Nanobody variants against an FkbM methyltransferase domain protein

Target, a methyltransferase FkbM domain-containing protein from the Terrabacteria group (possibly one domain of it): MRGTYIGRDRMLIDLVYGGMLVVPADDYSLMPALTTWGAIEPPLTKFFASSVKPGHTIVDIGANVGYFTVLAAKLIGTEGRIIAFEANPTTCELLKDNLSLNWLTDHDITVRTEAAYSENTSVKFYASAKFVGDSSIQERPTHAHRLDDVTTIEVPAVKLDDALKDVPVIDLLKIDIEGGEYHAFTGMMQLIREDRIRRIVFEWNAIMLGADTERFAAVLRTIRDECGGTFHALNQEGQPSPISIDELEKIPFYPFAVIEL

Starting nanobody (VHH): QVQLQESGGGLVQAGGSLRLSCAASERISSLKGMGWYRQAPGKEREFVATIRSRGNINYADSVKGRFTISRDNAKNTVYLQMNSLKPEDTAVYYCAAVERRERYTYWYWGQGTQVTVSS

Structure prediction before any mutation:
């Protein structure tokens, strides 16, 4: 057991990679795995451990409570840089607390509160009270309401091309925003065309993409054909192996896809 | 470390042409890619064009159809052919290179060459 209740509906988690994370005690999405194993998403955790190096620049889109942000910070050291995006204001406060909890004040970490999108605007954001990892710019299917209170809020949204224009190298960009990927990718195509991003980790989720599914696949084909991107799926050990875009389109959900650029 | 040396800048009348050259100290086929950026007085540096070692080419919208990027691997040189030049193209043009070594990415810049387009 790696979780300790610390009052005020908070659990303190002893992380598998070292350090600590505070999560809401009534969170159904992250808290069970964290209290049991001190880890979430083992293939992606292993991929970070093997791929993220000292001095790297990491962008974390949909940083949530900061599990991968803290992991990345420990791996890159004080000579690296992190830019984390979390559009849910309540979750973003927790993210900042978790960075302080891990003594990361001497690290170069920027926390942004905007959603990644195809234009600079304001968007509706569907914030989950009971499933913190499920917040999205996409409306959830109705079965999610049975255990959850979903709040709609207006949040600022930005193109990553503009928000990251002064970042010369991004060694790894993680994007997990529960169906907003089409818009986020559209808004960062100039960074990709300029070879500013080495690797992208993303989730393929056709249910959450909904009407955007074919348009997102078309963006992925543009990256392949015009930018020379190659596509990979992570196995249980966090090791990439080739996958085609056609193969991705045939599956409703694959959580750990990687683009090498 | 990759060293980049630009040449070919100068003064030209609107509607004219210039060809910029960028010689690299490393084999350009071993780099991820090379490209051109420009910076007008009082403005931020902006993307112009890139060419990857595998042949992929990208242009800024403002130069599509007028500028052509190319390379000569034997001469270790990347070129920017600039046609139908406009006063708005006046800037310092910088050559850039991207090198990927194992798990790290390095960017290198030339010193820049001035292009001035008179009306």
């Amino acid at each position: 057991m790696r979780g300790t209740y610390i009052g005020r509906d908070r659990m303190l988690i002893d992380l598998v990679y070292g350090g600590m994370l505070v999560v809401p005690a009534d969170d159904y999405s992250l808290m069970p795995a964290l209290t049991t194993w001190g880890a979430i998403e083992p293939p992606l955790t292993k991929f970070f451990a093997s791929s993220v190096k000292p001095g790297h620049t990491i962008v974390d889109i949909g940083a949530n409570v900061g599990y991968f942000t803290v992991l990345a910070a420990k791996l890159i050291g004080t000579e690296g840089r992190i830019i984390a995006f979390e559009a849910n204001p309540t979750t973003c406060e927790l993210l900042k607390d978790n960075l302080s909890l891990n003594w990361l004040t001497d690290h170069d970490i920027t926390v942004r509160t905007e959603a990644a999108y195809s234009e600079n605007t304001s968007v509706k954001f569907y914030a989950s009270a009971k499933f913190v990892g499920d917040s999205s710019i996409q409306e959830r299917p109705t079965h999610a309401h049975r255990l959850d209170d979903v709040t709609t809020i207006e949040v600022p949204a930005v193109k990553l091309d503009d928000a990251l224009k002064d970042v010369p190298v991004i060694d790894l960009l993680k994007i997990d925003i529960e169906g907003g990927e089409y818009h986020a990718f559209t808004g960062m195509m100039q960074l990709i065309r300029e070879d500013r991003i080495r690797r992208i980790v993303f989730e393929w989720n056709a249910i959450m993409l909904g009407a955007d599914t074919e348009r997102f696949a078309a963006v992925l084909r543009t990256i392949r054909d015009e930018c020379g991107g190659t596509f990979h799926a992570l196995n249980q050990e966090g090791q990439p192996s080739p996958i085609s875009i056609d193969e991705l389109e045939k599956i409703p959900f694959y959580p750990f896809a990687v683009i090498e650029l | 470390q990759v060293q980049l040396q630009e040449s070919g800048g100068g003064l030209v009348q609107a509607g004219g042409s210039l060809r910029l050259s960028c010689a690299a100290s490393e084999r350009i086929s071993s780099l991820k890619g090379m490209g051109w950026y420009r910076q007008a007085p009082g403005k931020e540096r902006e993307f112009v064009a890139t060419i990857r070692s595998r042949g992929n080419i990208n242009y800024a919208d403002s130069v599509k159809g007028r500028f052509t990027i190319s390379r000569d691997n034997a001469k270790n040189t990347v070129y920017l052919q600039m046609n139908s030049l406009k006063p708005e193209d006046t800037a310092v043009y910088y050559c850039a290179a991207v090198e990927r070594r194992e798990r790290y990415t390095y960017w290198y810049w030339g010193q820049g060459t001035q292009v001035t387009v008179s009306s």

The site centers on target residues Gln190 to Arg198 and Arg224 to Gly228, each running from a helix into a loop, together with the terminal Leu261. Target loops around Lys53 to His56 and Lys165 to Asp171 complete it. The binder's CDR2 faces Arg193, Asp195 and the end of the second helix, while CDR3 reaches across Arg198 toward Val169 and His56. CDR1 lies by Asp195, and the framework meets Glu194 and Lys165. Numbering is sequential along each chain and follows no antibody scheme.

Every structure and binding outcome here comes from computation, with nothing measured. Each variant is made from and compared with the current lead, initially the starting nanobody.

1. R100E is far inferior by the score. In the current lead, CDR3 residue Arg100 hydrogen bonds to the target backbone at Asp195 and Leu261 and rests against target Arg198 despite their shared charge. Glutamate might seem a better partner for Arg198, but it cannot donate those bonds and brings negative charge toward Asp195. That may be why the variant has no reliable predicted placement.

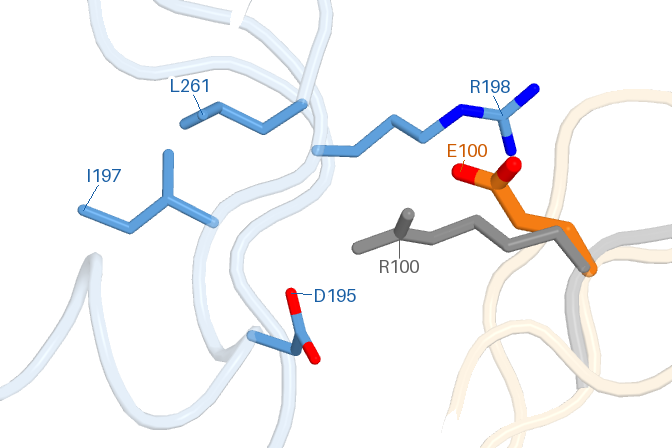
R100E overlaid on the earlier pose near target Asp195, Arg198 and Leu261, with the old side chain gray, the new one orange and target residues blue. In every panel, a dashed line is a polar contact in that particular model; the text goes by what most predictions agree on, which may be fewer bonds.

2. N58E sharply decreases predicted affinity. The binder's Asn58, in CDR2, lies against target Arg193 and hydrogen bonds to it. A glutamate could in principle form a salt bridge there, but the modelled complex is too uncertain to show one. The nearby target acids Glu194 and Glu226 may make a longer, negative side chain unwelcome.

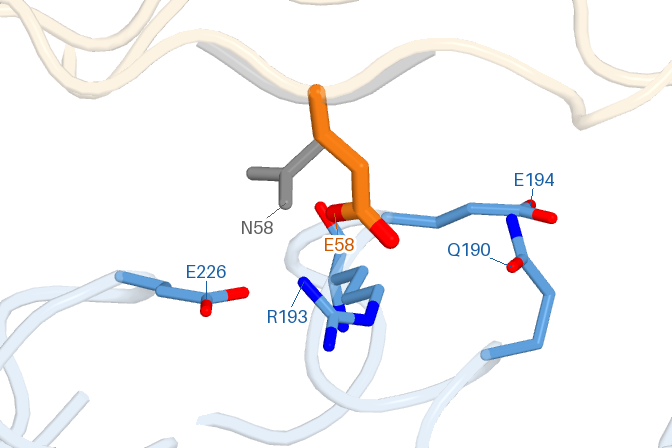
N58E overlaid on the earlier pose, with target Gln190, Arg193, Glu194 and Glu226.

3. R100V is computed to be strongly unfavorable. Valine removes the like-charge pairing with target Arg198 without adding an acid, yet no dependable binding geometry emerges. This suggests that arginine's reach and its bonds to the target backbone are worth more than any repulsion costs.

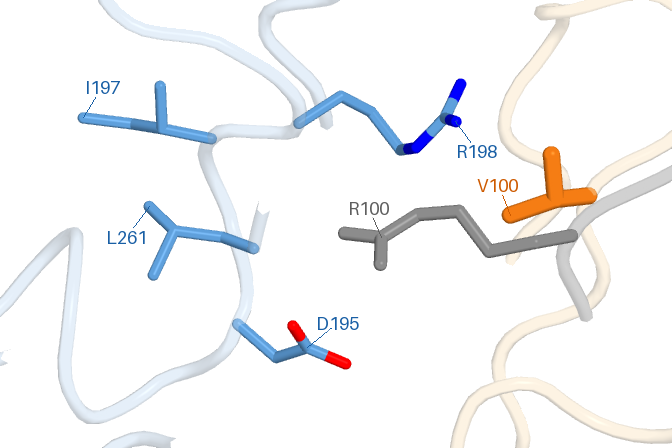
R100V beside target Asp195, Ile197, Arg198 and Leu261.

4. R100H also brings a large decrease in predicted affinity, and the binder's position is unresolved. Histidine can donate a hydrogen bond, but it is shorter than arginine and mostly neutral. It probably cannot span the distance to the backbone of target Asp195 and Leu261.

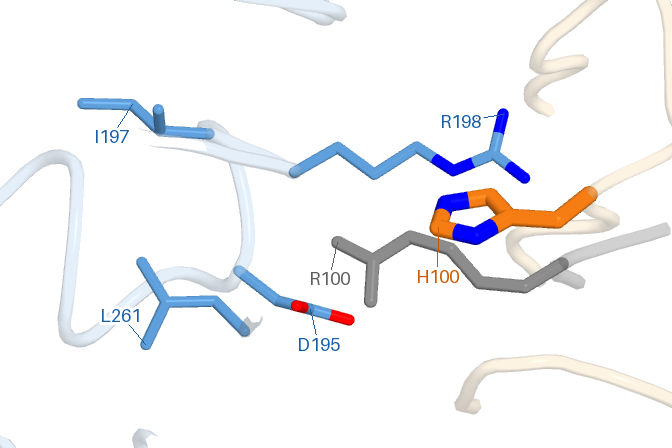
R100H with target Asp195, Ile197, Arg198 and Leu261.

5. R54Y is much inferior to the current lead by the score. The binder's Arg54, in CDR2, only grazes target Gly228, so it looks free to vary. Nevertheless, the tyrosine variant cannot be placed with confidence. So slight a contact does not explain a loss this large.

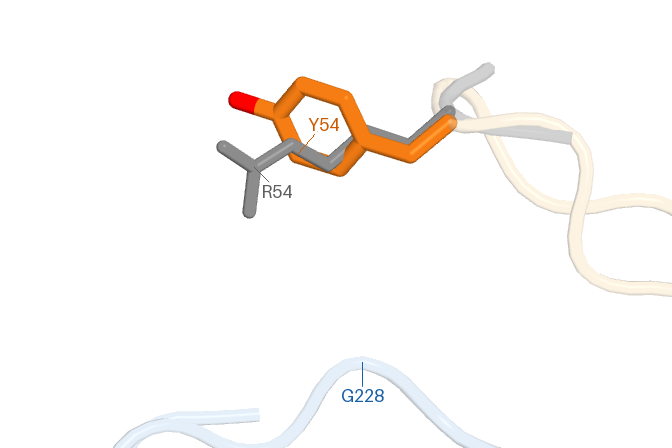
R54Y superimposed on the earlier pose next to target Gly228.

6. N58R is computed to be highly unfavorable. It replaces the binder's small hydrogen bonding partner for target Arg193 with a long side chain of the same charge as that residue, and no trustworthy complex results. Repulsion is plausible, but since glutamate also fares badly, excess length may be the shared problem.

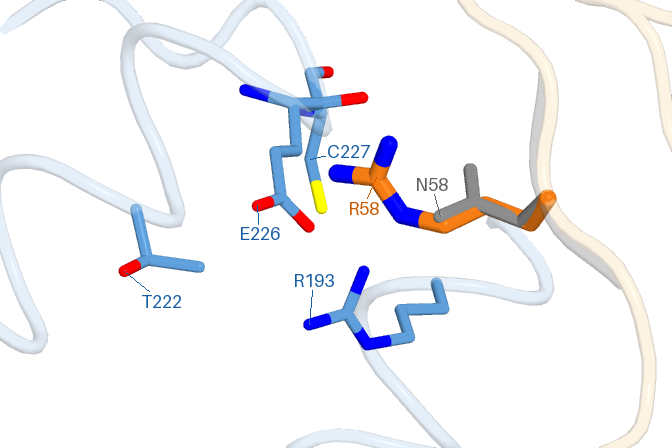
N58R overlaid on the earlier pose among target Arg193, Thr222, Glu226 and Cys227.

7. T50I increases predicted affinity and becomes the current lead. In CDR2, Thr50 only brushes target Arg193, and isoleucine extends that light touch to Glu194 and Asp195. Elsewhere, binder Asn56 gains contact with target Cys227, binder Lys32 loses its packing against Asp195, and binder Arg100 and Trp107 lose hydrogen bonds to the backbones of Asp195 and Pro168, respectively. The larger nonpolar side chain may settle the interface a little differently, though these mixed changes do not clearly account for the gain.

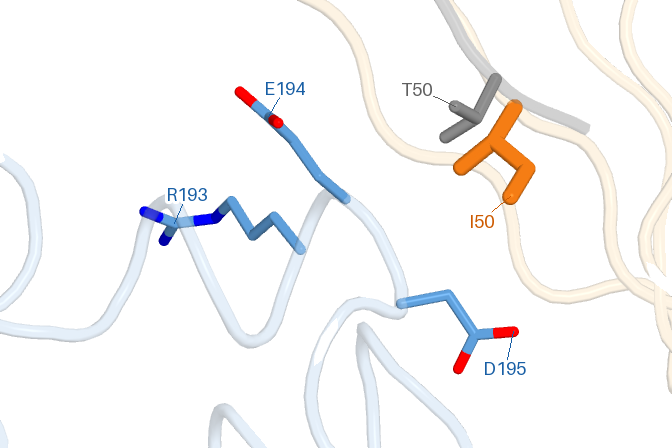
T50I alongside target Arg193, Glu194 and Asp195.

8. N58W, added to T50I, is far inferior by the score. In the current lead, binder Asn58 sits against target Arg193 and hydrogen bonds to the backbone of Glu226. With tryptophan, the predicted arrangement becomes unreliable. Acidic, basic and aromatic replacements have all lost heavily, which suggests a space suited to a compact polar residue.

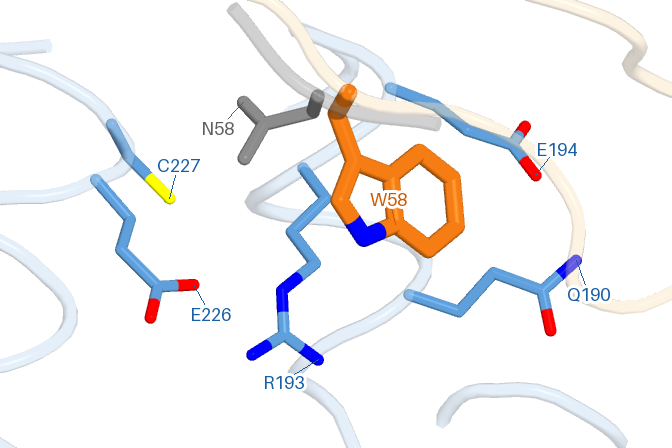
N58W with target Gln190, Arg193, Glu194, Glu226 and Cys227.

9. R100Q greatly decreases predicted affinity. Binder Arg100 now forms a salt bridge with target Asp195 while keeping its contact with Arg198 and its bond to the Leu261 backbone. Glutamine is flexible and can donate hydrogen bonds, but it gives no convincing bound model. Polarity without arginine's length and charge appears insufficient.

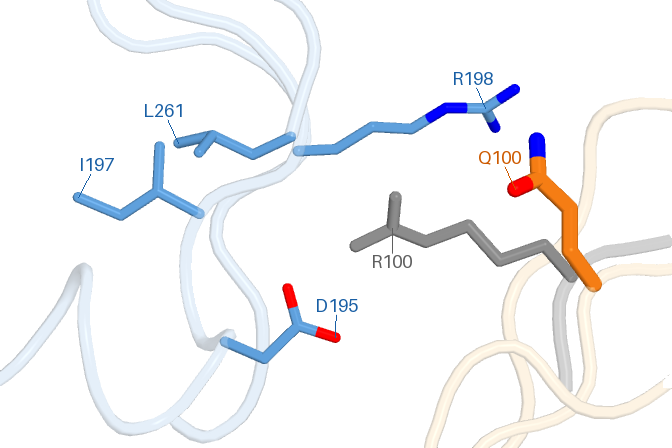
R100Q superimposed on the earlier pose near target Asp195, Arg198 and Leu261.

10. R52G is computed to be very unfavorable. The binder's Arg52, in CDR2, forms a salt bridge with target Asp195, lies against Asp195 and Cys227, and hydrogen bonds to the backbones of Ile192 and Arg193. Carbonyls exposed near the end of a helix generally suit such a positive donor. Glycine removes the whole side chain and may also loosen the loop, consistent with the lack of a well-defined complex.

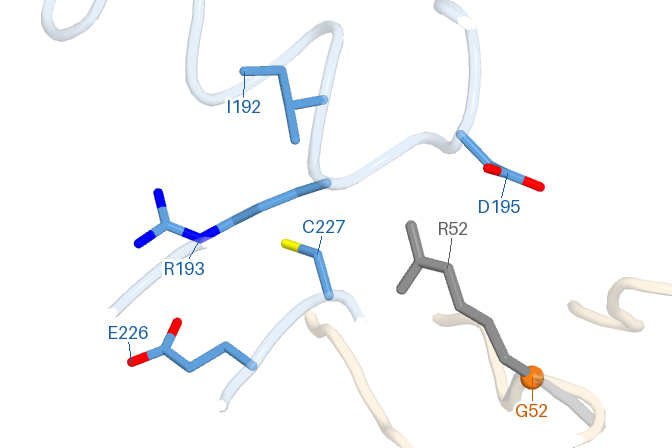
R52G overlaid on the earlier pose, with target Ile192, Arg193, Asp195 and Cys227.

11. R52W is likewise far inferior by the score, and its placement is uncertain. Tryptophan offers plenty of surface, but it cannot reproduce the salt bridge to target Asp195, and its rigid ring is unlikely to meet the backbone as arginine does. Bulk alone does not seem to serve here.

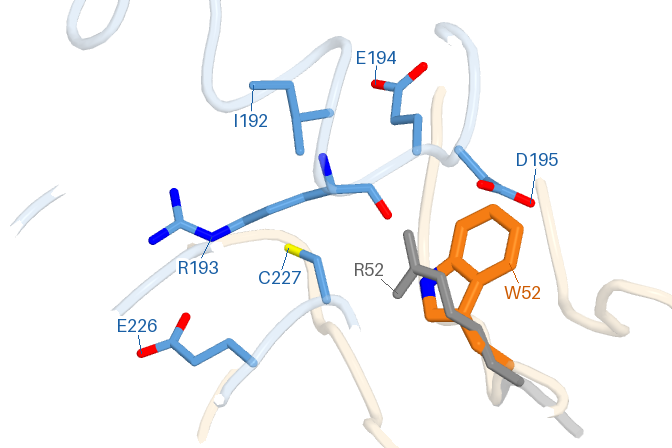
R52W superimposed on the earlier pose among target Ile192, Arg193, Asp195 and Cys227.

12. K32R is computed to be favorable and joins T50I in the current lead. This CDR1 position forms a salt bridge with target Asp195 both before and after the substitution, while binder Asn58 loses its bond to the Glu226 backbone. Arginine's broad, planar charged group may pair better with the carboxylate, although the contacts alone do not establish why it is preferred.

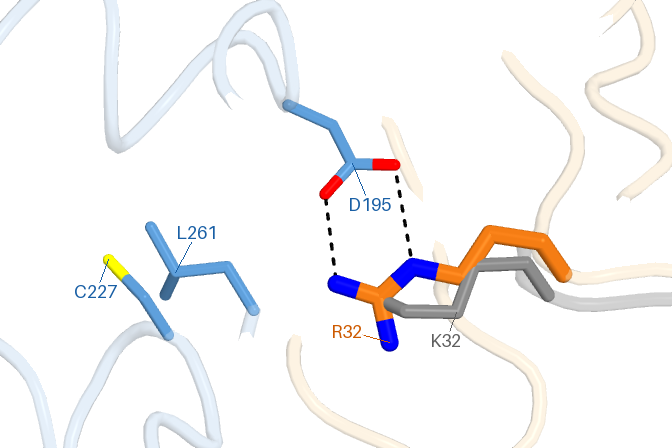
K32R beside target Asp195, Cys227 and Leu261.

13. R52H causes a steep decrease in predicted affinity. Binder Arg52 still engages target Asp195, Cys227 and the backbone at Ile192 and Arg193 in the current lead, whereas the histidine variant has no credible docking arrangement. As with glycine and tryptophan, the likely deficit is a long, positively charged donor. Having binder Arg32 on Asp195 does not compensate.

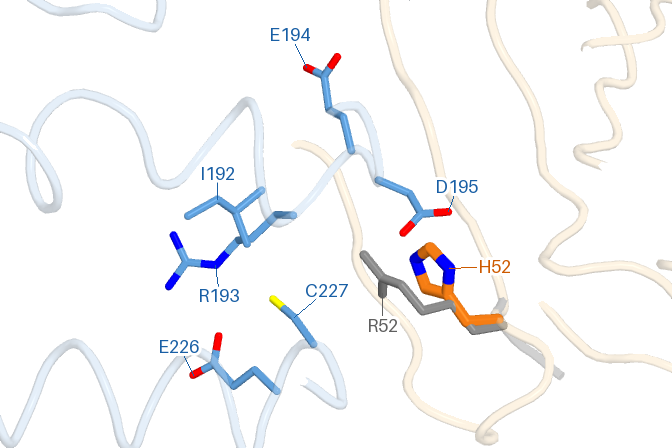
R52H overlaid on the earlier pose near target Ile192, Arg193, Asp195 and Cys227.

14. R100W is inferior by a wide margin in the score. In this lead, binder Arg100 lacks the Asp195 salt bridge but still touches target Arg198 and bonds to the Leu261 backbone. An indole could conceivably stack on Arg198, yet the prediction settles on no reliable complex. All the replacements tried here point toward a need for arginine's combination of reach, charge and hydrogen bonding.

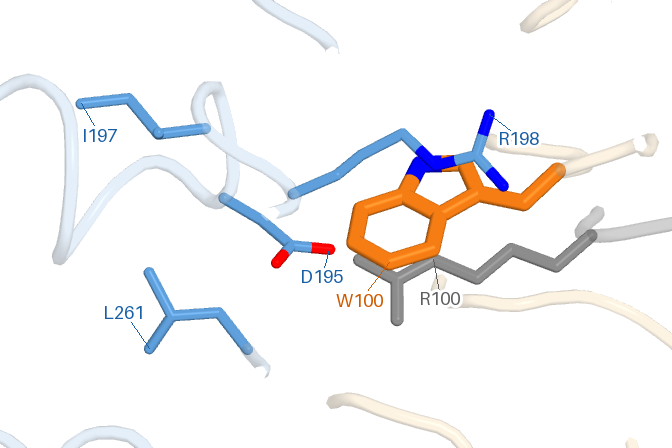
R100W with target Asp195, Ile197, Arg198 and Leu261.

15. N56Y greatly increases predicted affinity and is carried forward with K32R+T50I. In CDR2, Asn56 contacts target Glu226 and Cys227, while tyrosine covers the stretch from Asp225 through Gly228, where the helix turns into a loop. Binder Arg54 gives up a hydrogen bond to the Gly228 backbone. The broader fit of the aromatic ring over the helix end probably outweighs that loss.

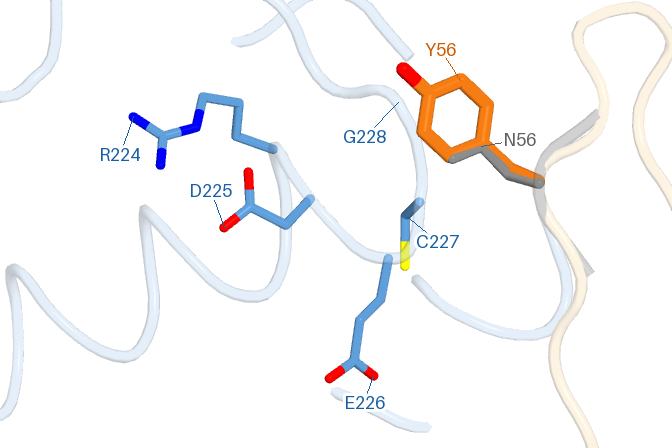
N56Y alongside target Arg224, Asp225, Glu226, Cys227 and Gly228.

16. Y104G is computed to be strongly unfavorable. The binder's Tyr104, in CDR3, leans on target His56 and hydrogen bonds to the Pro54 backbone, whereas glycine scarcely reaches His56 and Asp171. Neighboring binder Arg103 also loses its contact with Lys53 and its backbone bond to Arg198, suggesting that the tyrosine helps position the loop. New interactions from binder Arg52, Arg54 and Arg100 to target Cys227, Gly228 and Asp195, respectively, do not make up the difference.

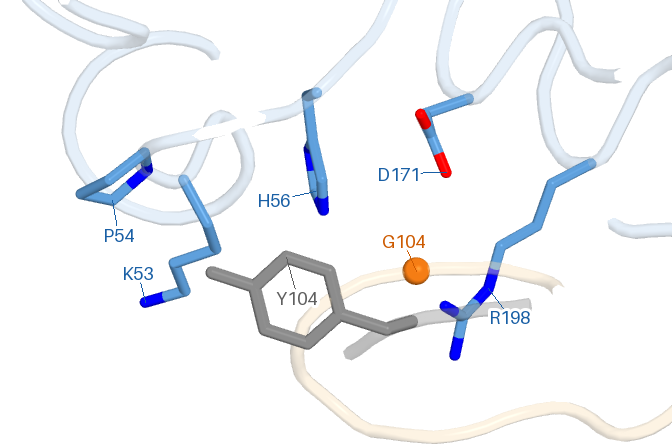
Y104G with target Lys53, Pro54, His56, Asp171 and Arg198.

17. T105N is far inferior by the score. Like Thr105, the new CDR3 asparagine rests on target Val169, and it adds packing and a hydrogen bond with Arg198. Binder Arg52, Arg54 and Trp107 gain contacts too. However, binder Tyr37 loses its hydrogen bond to target Glu194, Tyr56 its contact with Glu226, and Arg100 its bond to the Leu261 backbone. The local gain may come with a costly shift across the interface, though the contacts leave the cause uncertain.

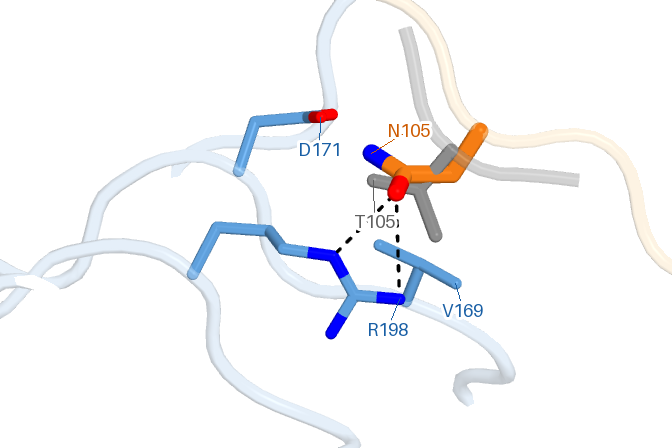
T105N beside target Val169, Asp171 and Arg198.

The best design overall is K32R+T50I+N56Y, which is far superior to the start by the score and has a confidently predicted interface.

Final nanobody: QVQLQESGGGLVQAGGSLRLSCAASERISSLRGMGWYRQAPGKEREFVAIIRSRGYINYADSVKGRFTISRDNAKNTVYLQMNSLKPEDTAVYYCAAVERRERYTYWYWGQGTQVTVSS

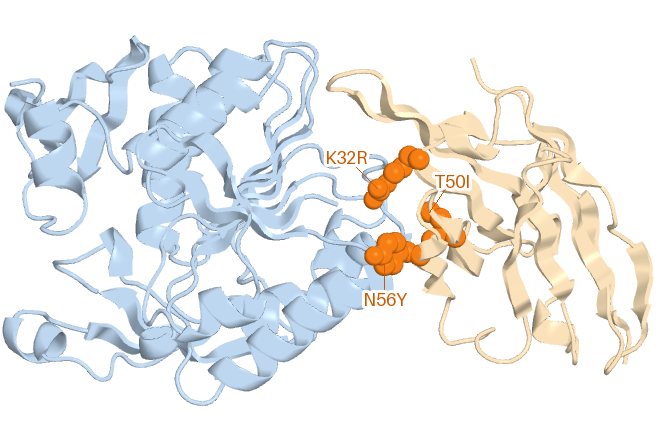
The whole final complex, with the target pale blue, the binder pale orange and the side chains from K32R+T50I+N56Y as orange spheres.

For this target, the predictions favor long, positive hydrogen bond donors around Asp195 and the nearby exposed backbone. Binder Arg32 and Arg52 form salt bridges with Asp195, Arg52 also bonds to the Ile192 backbone, and Arg100 reaches the backbone of Leu261. Every replacement tried at binder positions 52 and 100 is strongly disfavored, even though Arg100 sits beside a target arginine.

They also favor tyrosines on either side of that center, with binder Tyr56 over target Asp225 to Gly228 and binder Tyr104 against Pro54 and His56. Isoleucine is preferred to threonine at binder position 50, while the compact Asn58 and Thr105 suit target Arg193 and Val169. The modelled interface further includes binder Tyr37 and Phe47 on Glu194, Glu44 paired with Lys165, Trp107 on Arg196, and backbone bonds from Glu102 and Arg103, although no variant tests those positions.

The predictions argue against enlarging binder Asn58, removing the Tyr104 side chain, or introducing asparagine at 105 or tyrosine at 54. They also discourage choosing a charge to match a single target neighbor, since both Arg193 and Arg198 lie close to acidic residues.